# Reshaping a minibinder's interface with an archaeal RelE/StbE toxin

The target is a putative addiction module toxin of the RelE/StbE family from Archaea.

Target sequence: MAFRPLLPSHFHKQFKKLTKKDAALEQRFGKKIKAICENPEIGEPKSHNLKGLRGDHVDPFVIIYGVFGDFIVFVHVDHHDKAYAAAYEIAKALTEDEGLLATLAKVGVTSEELVAFVKSIGK

Starting minibinder sequence: MKKLTEDEIDKIPYALSDYLLIENGFDISAIFKFADKAKKVLKKYNEEISKAFPSMTLSEFIIFVISEMEKNKESLKNEDEAVEFLEKLILKQ

All structures and binding effects described here are computed predictions, not measurements.

## Helix 2 and the end of helix 1

Where the swap Ile28Leu is made, the binder's predicted affinity is essentially preserved. In the binder's helix 2, isoleucine rests against the target's Phe15 and Ile33, while leucine keeps Ile33 and trades Phe15 for Gly30. This hydrophobic patch seems to accept either shape. The starting design remains the baseline, the best design so far, on which each new mutant is built.

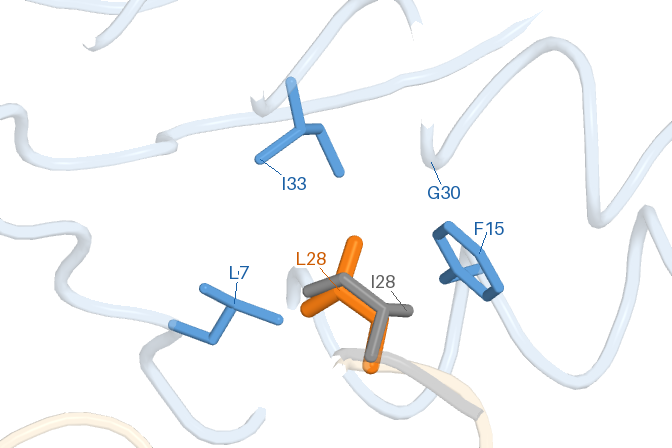
Ile28Leu, with the old side chain in gray, the new one in orange and the target's Leu7, Phe15, Gly30 and Ile33 in blue. Here and below, any dashes link polar atoms that lie close in one sampled model; the text counts only contacts that most of the models share.

With Leu21Phe and Glu23Asn in place in helix 1, the target is predicted to be engaged worse than by the baseline. Phenylalanine retains leucine's contact with the target's Pro5 and also reaches Leu7. Asparagine, however, gives up glutamate's salt bridge to the target's Arg4 and only grazes Val107. The missing charge pair is a plausible cause, though this mutant cannot separate the two swaps. Neither is kept.

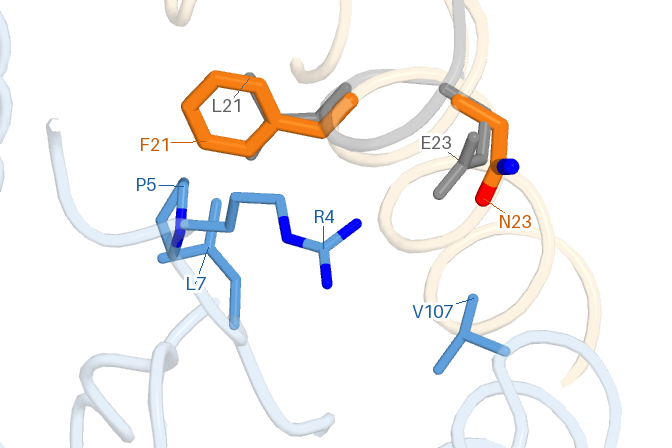
Leu21Phe and Glu23Asn beside the target's Arg4, Pro5, Leu7 and Val107.

## Helix 3 and the target's Glu98 to Val107 helix

Against the baseline, Glu70Trp is predicted to make a far poorer binder. The glutamate in helix 3 forms a salt bridge with the target's Lys106, which a bulky, neutral tryptophan cannot do. The mutant cannot be placed reliably on the target, so blaming that loss is an inference from the old contact alone. Glu70 stays.

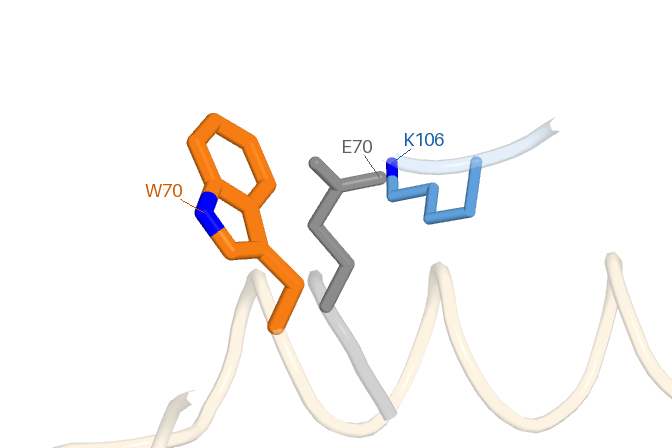
Glu70Trp, shown with the target's Lys106.

Grafting Ser59Arg onto the baseline improves its modelled grip on the target. The short serine in helix 3 hardly reaches the target's Glu98, whereas arginine forms a salt bridge with it and lies against Leu101 and Ala102. Arginine probably suits this spot because it offers both a charged tip and a long stem for packing. Elsewhere, the binder's Asp18 gains contact with the target's Leu6, and its Leu21 with the target's Leu7. This mutant becomes the baseline.

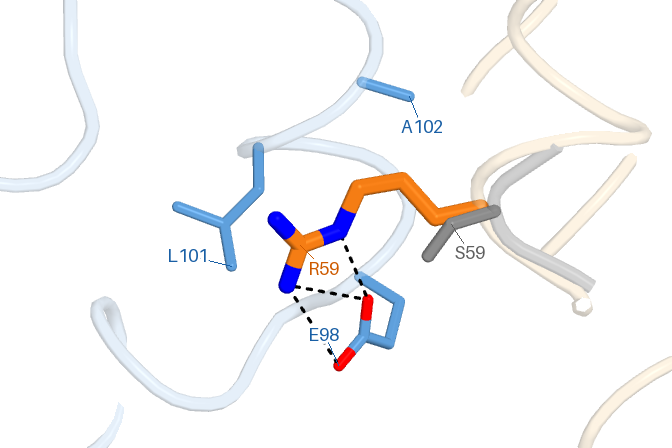
Ser59Arg next to the target's Glu98, Leu101 and Ala102.

## Helix 1 and the target's N-terminal strand

Where Asp18Asn is made, the binder's computed affinity climbs. Both side chains sit against the target's Leu6 and Leu7 and hydrogen bond to the backbone of Leu7, but asparagine also bonds to the backbone of Pro5. A charged aspartate can only accept hydrogen bonds, while an amide can donate as well, which likely lets it satisfy the proline's carbonyl oxygen. Asn18 joins the baseline.

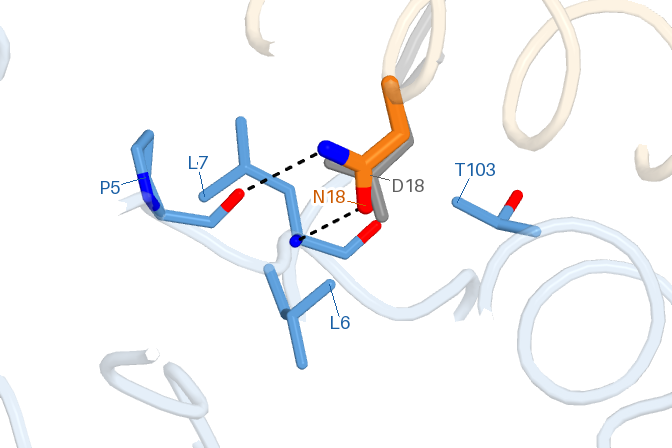
Asp18Asn among the target's Pro5, Leu6, Leu7 and Thr103.

With Leu21Glu and Arg59Ser in place, predicted engagement of the target is far worse than the baseline's. Glutamate keeps leucine's contact with the target's Pro5 but loses Leu7, and brings a charge to a nonpolar spot. Serine forfeits arginine's salt bridge to the target's Glu98 and its packing against Leu101 and Ala102. New contacts from the binder's Ile22 to the target's Arg4 and Phe71, and from its Ile31 to the target's Leu7, do not compensate. Undoing the arginine gain probably explains part of the drop, leaving the glutamate's share unknown. Both swaps are discarded.

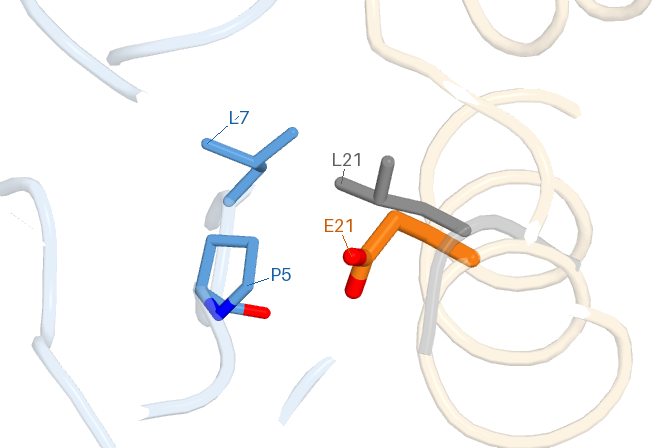
Leu21Glu beside the target's Pro5 and Leu7.

Against the baseline, Ile22Tyr is predicted to yield a poorer binder. Isoleucine only brushes the target, while tyrosine presses against its Arg4, Leu6, Thr103 and Val107. Meanwhile the binder's Asn18 loses its hydrogen bond to the target's Pro5, and its Leu58 parts from the target's Glu98. The larger ring may gain its packing by nudging the binder out of position. Ile22 stays.

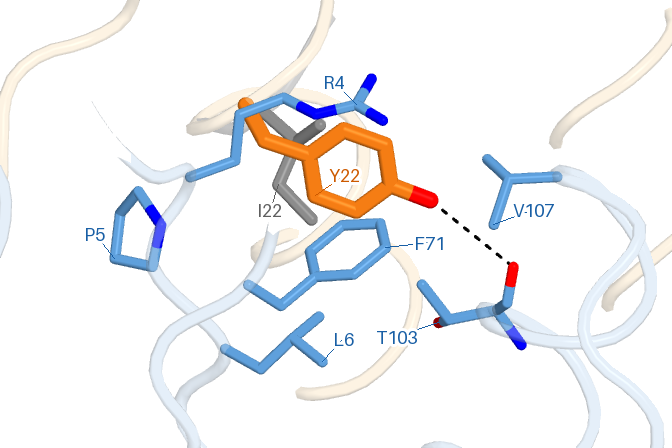
Ile22Tyr with the target's Arg4, Pro5, Leu6, Phe71, Thr103 and Val107.

## Across the binder's helical face

Grafting Asp36Glu onto the baseline leaves its predicted grip about unchanged. Either acid in helix 2 forms a salt bridge with the target's Lys16, and the longer glutamate adds packing against that lysine. Side chain length appears to matter little here while the charges pair. The baseline keeps Asp36.

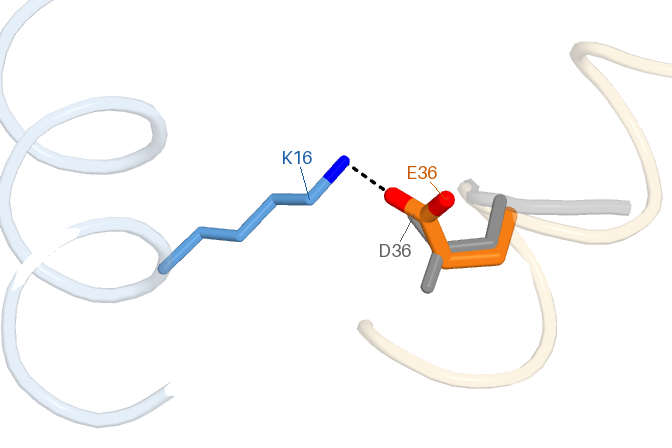
Asp36Glu next to the target's Lys16.

Where Asn18Ser is made, the binder's expected affinity slips. Serine still hydrogen bonds to the backbone of the target's Leu7, but lacks asparagine's bond to Pro5 and its packing against Leu6 and Leu7. It seems too short to span this stretch of backbone. The binder's Glu23 picks up the target's Val107, while its Leu58 loses the target's Glu98. Asn18 is retained.

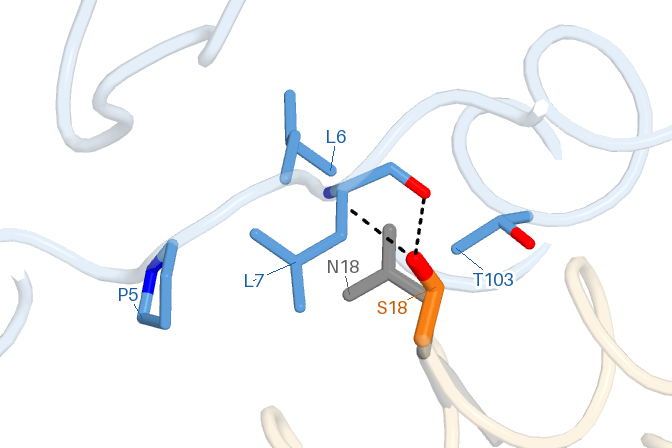
Asn18Ser with the target's Pro5, Leu6, Leu7 and Thr103.

With Ile66Met in place, the target is predicted to be engaged better than by the baseline. Isoleucine in helix 3 contacts just the target's Lys106, while methionine extends to Ala102 and Thr103 as well. Its flexible, unbranched chain plausibly follows the target helix more closely. The binder's Tyr19 also gains contact with the target's Lys106, and its Ile28 with the target's Gly30. Met66 is carried forward.

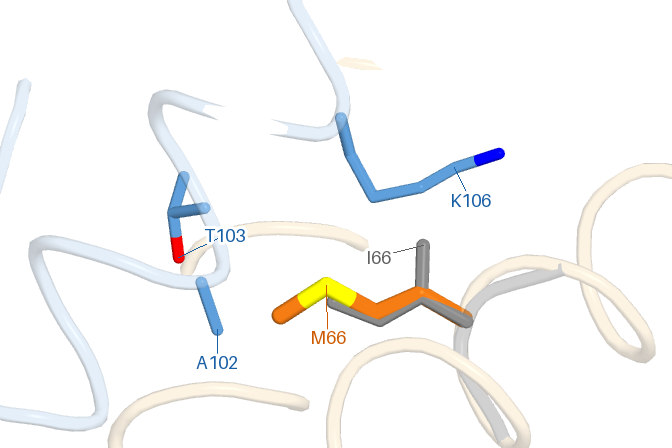
Ile66Met alongside the target's Ala102, Thr103 and Lys106.

Against the baseline, Asn18Arg is predicted to give a much poorer binder. No dependable bound arrangement emerges, so there are no new contacts to interpret. Arginine may simply be too long for the space where asparagine bonds to the backbone of the target's Pro5 and Leu7. The swap is dropped.

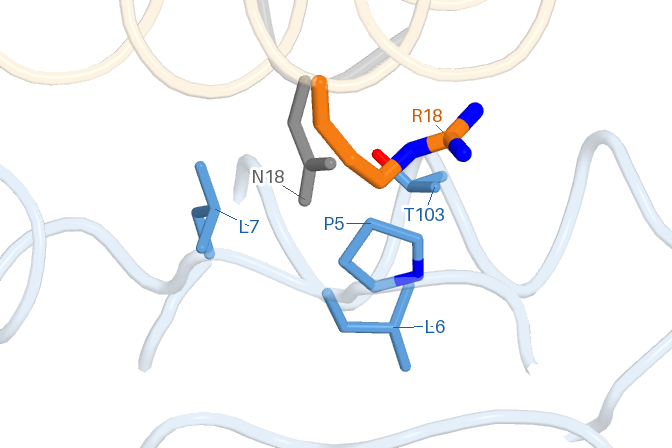
Asn18Arg, shown with the target's Pro5, Leu6, Leu7 and Thr103.

## The target's Ser9 to Lys16 helix

Grafting Tyr14Trp onto the baseline leaves its computed grip much the same. From helix 1, either ring lies against the target's Ser9, His12 and Lys13. Tryptophan adds a hydrogen bond to His12 without evident benefit, perhaps because that bond merely replaces one to water. The baseline is unchanged.

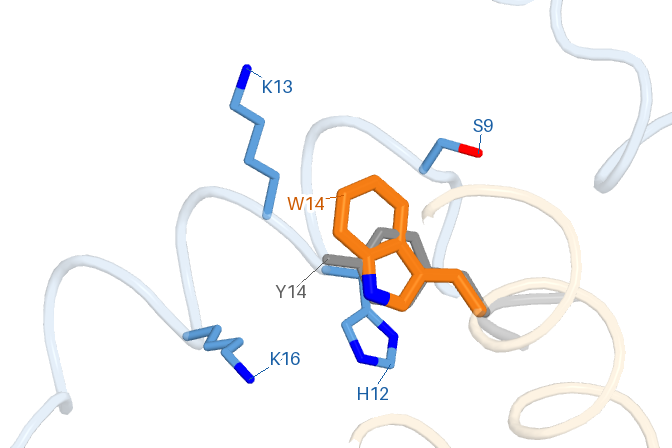
Tyr14Trp near the target's Ser9, His12, Lys13 and Lys16.

Where Tyr14Arg and Ser17Gln are made together, predicted affinity falls sharply. Arginine retains the packing against the target's Ser9 and His12 and hydrogen bonds to Ser9, but puts a positive charge close to Lys13. Glutamine rests on the target's His12, exchanging serine's hydrogen bond to it for one to the backbone of Leu7. Among other shifts along helix 1, the binder's Asn18 loses the target's Pro5 and Leu6 and meets Thr103. Charge repulsion and the disturbed asparagine could both contribute, and neither swap is kept.

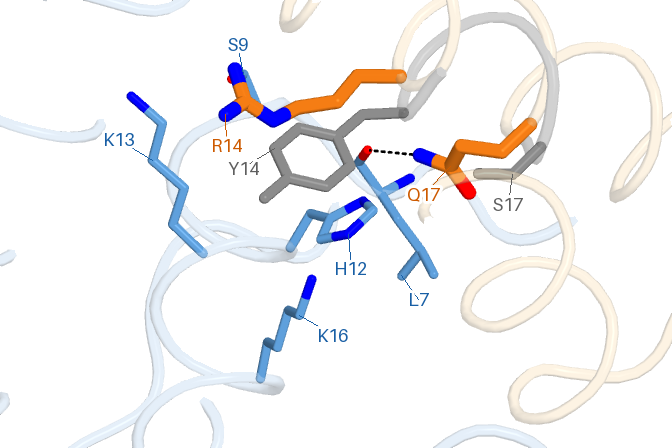
Tyr14Arg and Ser17Gln with the target's Leu7, Ser9, His12, Lys13 and Lys16.

## Along helices 3 and 1

With Leu58Asn in place, the target is engaged about as well as by the baseline in the prediction. Leucine in helix 3 leans on the target's Glu98, while asparagine finds no lasting partner. The binder's Met66 also loses the target's Ala102, and its Lys11 gains the target's Ser9. The leucine's contact appears dispensable, but with nothing gained, Leu58 stays.

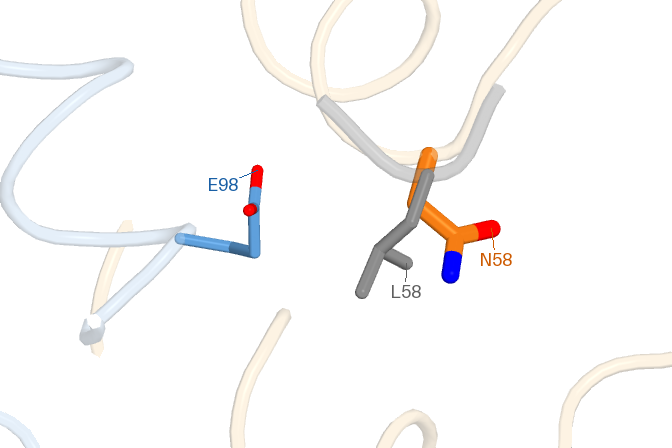
Leu58Asn beside the target's Glu98.

Against the baseline, Glu23Asp is predicted to leave a weaker binder. Glutamate reaches from helix 1 to form a salt bridge with the target's Arg4, but aspartate, one methylene shorter, makes no stable contact. Reach evidently matters here in a way it does not at binder position 36. Glu23 is retained.

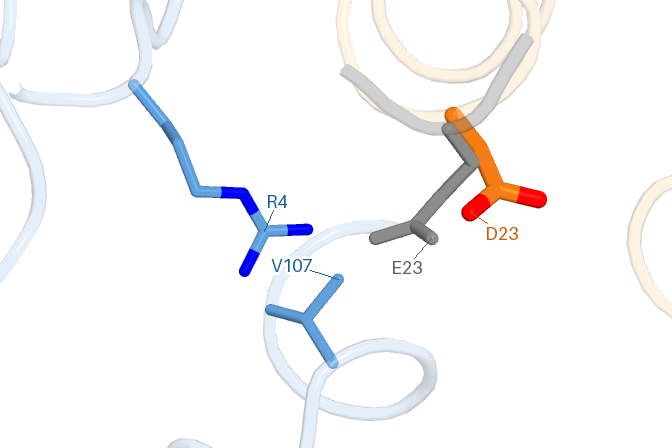
Glu23Asp with the target's Arg4 and Val107.

Grafting Lys11Gln and Tyr14Glu onto the baseline greatly improves its predicted grip. Glutamate preserves tyrosine's packing against the target's Ser9 and His12, and adds a hydrogen bond to Ser9 and a salt bridge with Lys13. Binder position 11 only skims the target, at Ser9 as lysine and at Asp97, Glu98 and Gly99 as glutamine. The binder's Asp10 now also pairs with the target's Lys13, and its Ile22 settles against the target's Arg4, although its Met66 loses the target's Ala102. Better charge matching around Lys13 is a likely explanation. Both swaps make this part of helix 1 more negative, so neither can take sole credit, and both enter the baseline.

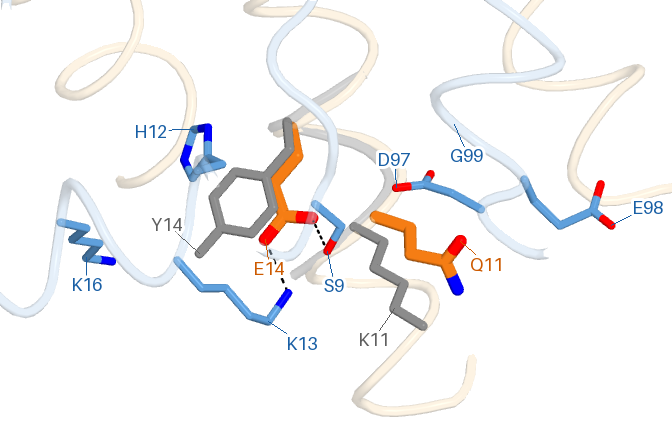
Lys11Gln and Tyr14Glu with the target's Ser9, His12, Lys13, Lys16 and Asp97 to Gly99.

Where Ala15Tyr and Asn18Tyr are made, the binder's modelled affinity drops steeply. Tyr15 keeps alanine's contact with the target's Gly99 and adds Glu98. Tyr18 lies against the target's Leu7, Pro8 and Thr103, but makes none of asparagine's backbone hydrogen bonds. The binder's Asp10 also loses the target's Lys13, and its Glu14 no longer packs against the target's Ser9. The large rings may wedge helix 1 out of place, though their separate effects are unknown. Both swaps are discarded.

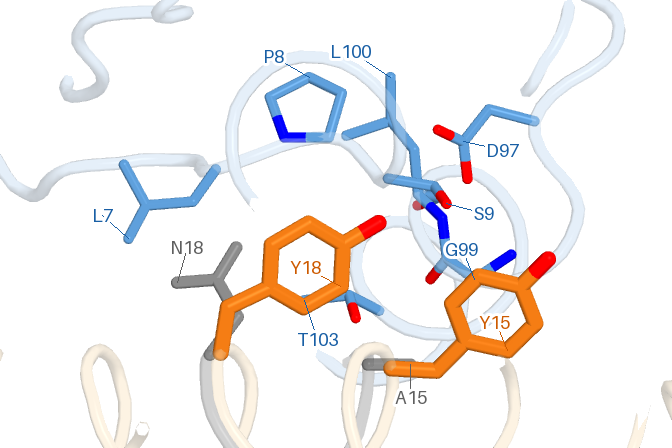
Ala15Tyr and Asn18Tyr among the target's Leu7, Pro8, Ser9, Asp97, Gly99, Leu100 and Thr103.

## The whole interface

The best design overall carries Lys11Gln, Tyr14Glu, Asp18Asn, Ser59Arg and Ile66Met. It is predicted to bind far better than the starting design, and its interface is modelled with confidence.

Final sequence: MKKLTEDEIDQIPEALSNYLLIENGFDISAIFKFADKAKKVLKKYNEEISKAFPSMTLREFIIFVMSEMEKNKESLKNEDEAVEFLEKLILKQ

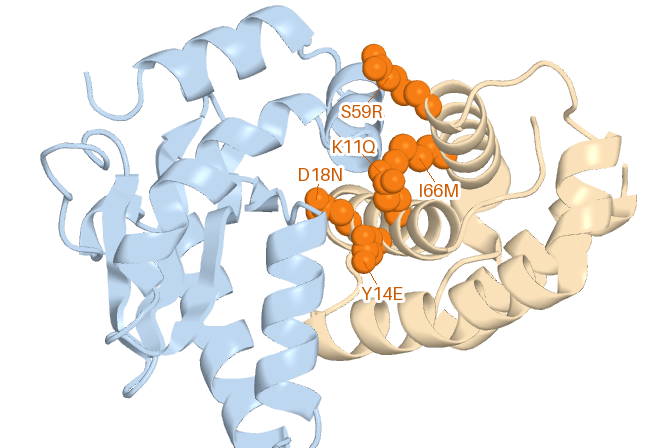
The final complex, with the target in pale blue, the binder in pale orange and the side chains that differ from the start as orange spheres.

The predictions favor a binder that meets this target's charges with opposite charges of sufficient reach. That means glutamate at binder position 23 for the target's Arg4, glutamate at 70 for its Lys106, arginine at 59 for its Glu98, and either acid at 36 for its Lys16. Near the target's Lys13, they favor the binder's Asp10 and Glu14 in combination with a neutral Gln11.

At binder position 18 they prefer asparagine, whose compact amide bonds to the backbone of the target's Pro5 and Leu7, over every alternative tried. For nonpolar packing, they favor a flexible methionine at 66 and accept isoleucine or leucine at 28. The binder's Leu21, Phe32, Ile62 and Ile63 supply further packing, though none is varied on its own.

The predictions argue against shortening Glu23, exchanging Glu70 for tryptophan, or placing bulky side chains at binder positions 18 and 22. Less certainly, since the evidence comes from paired swaps, they disfavor a positive charge at 14, a large ring at 15 and an acid at 21. Added contact tends to be favored only when the backbone hydrogen bonds and salt bridges survive it.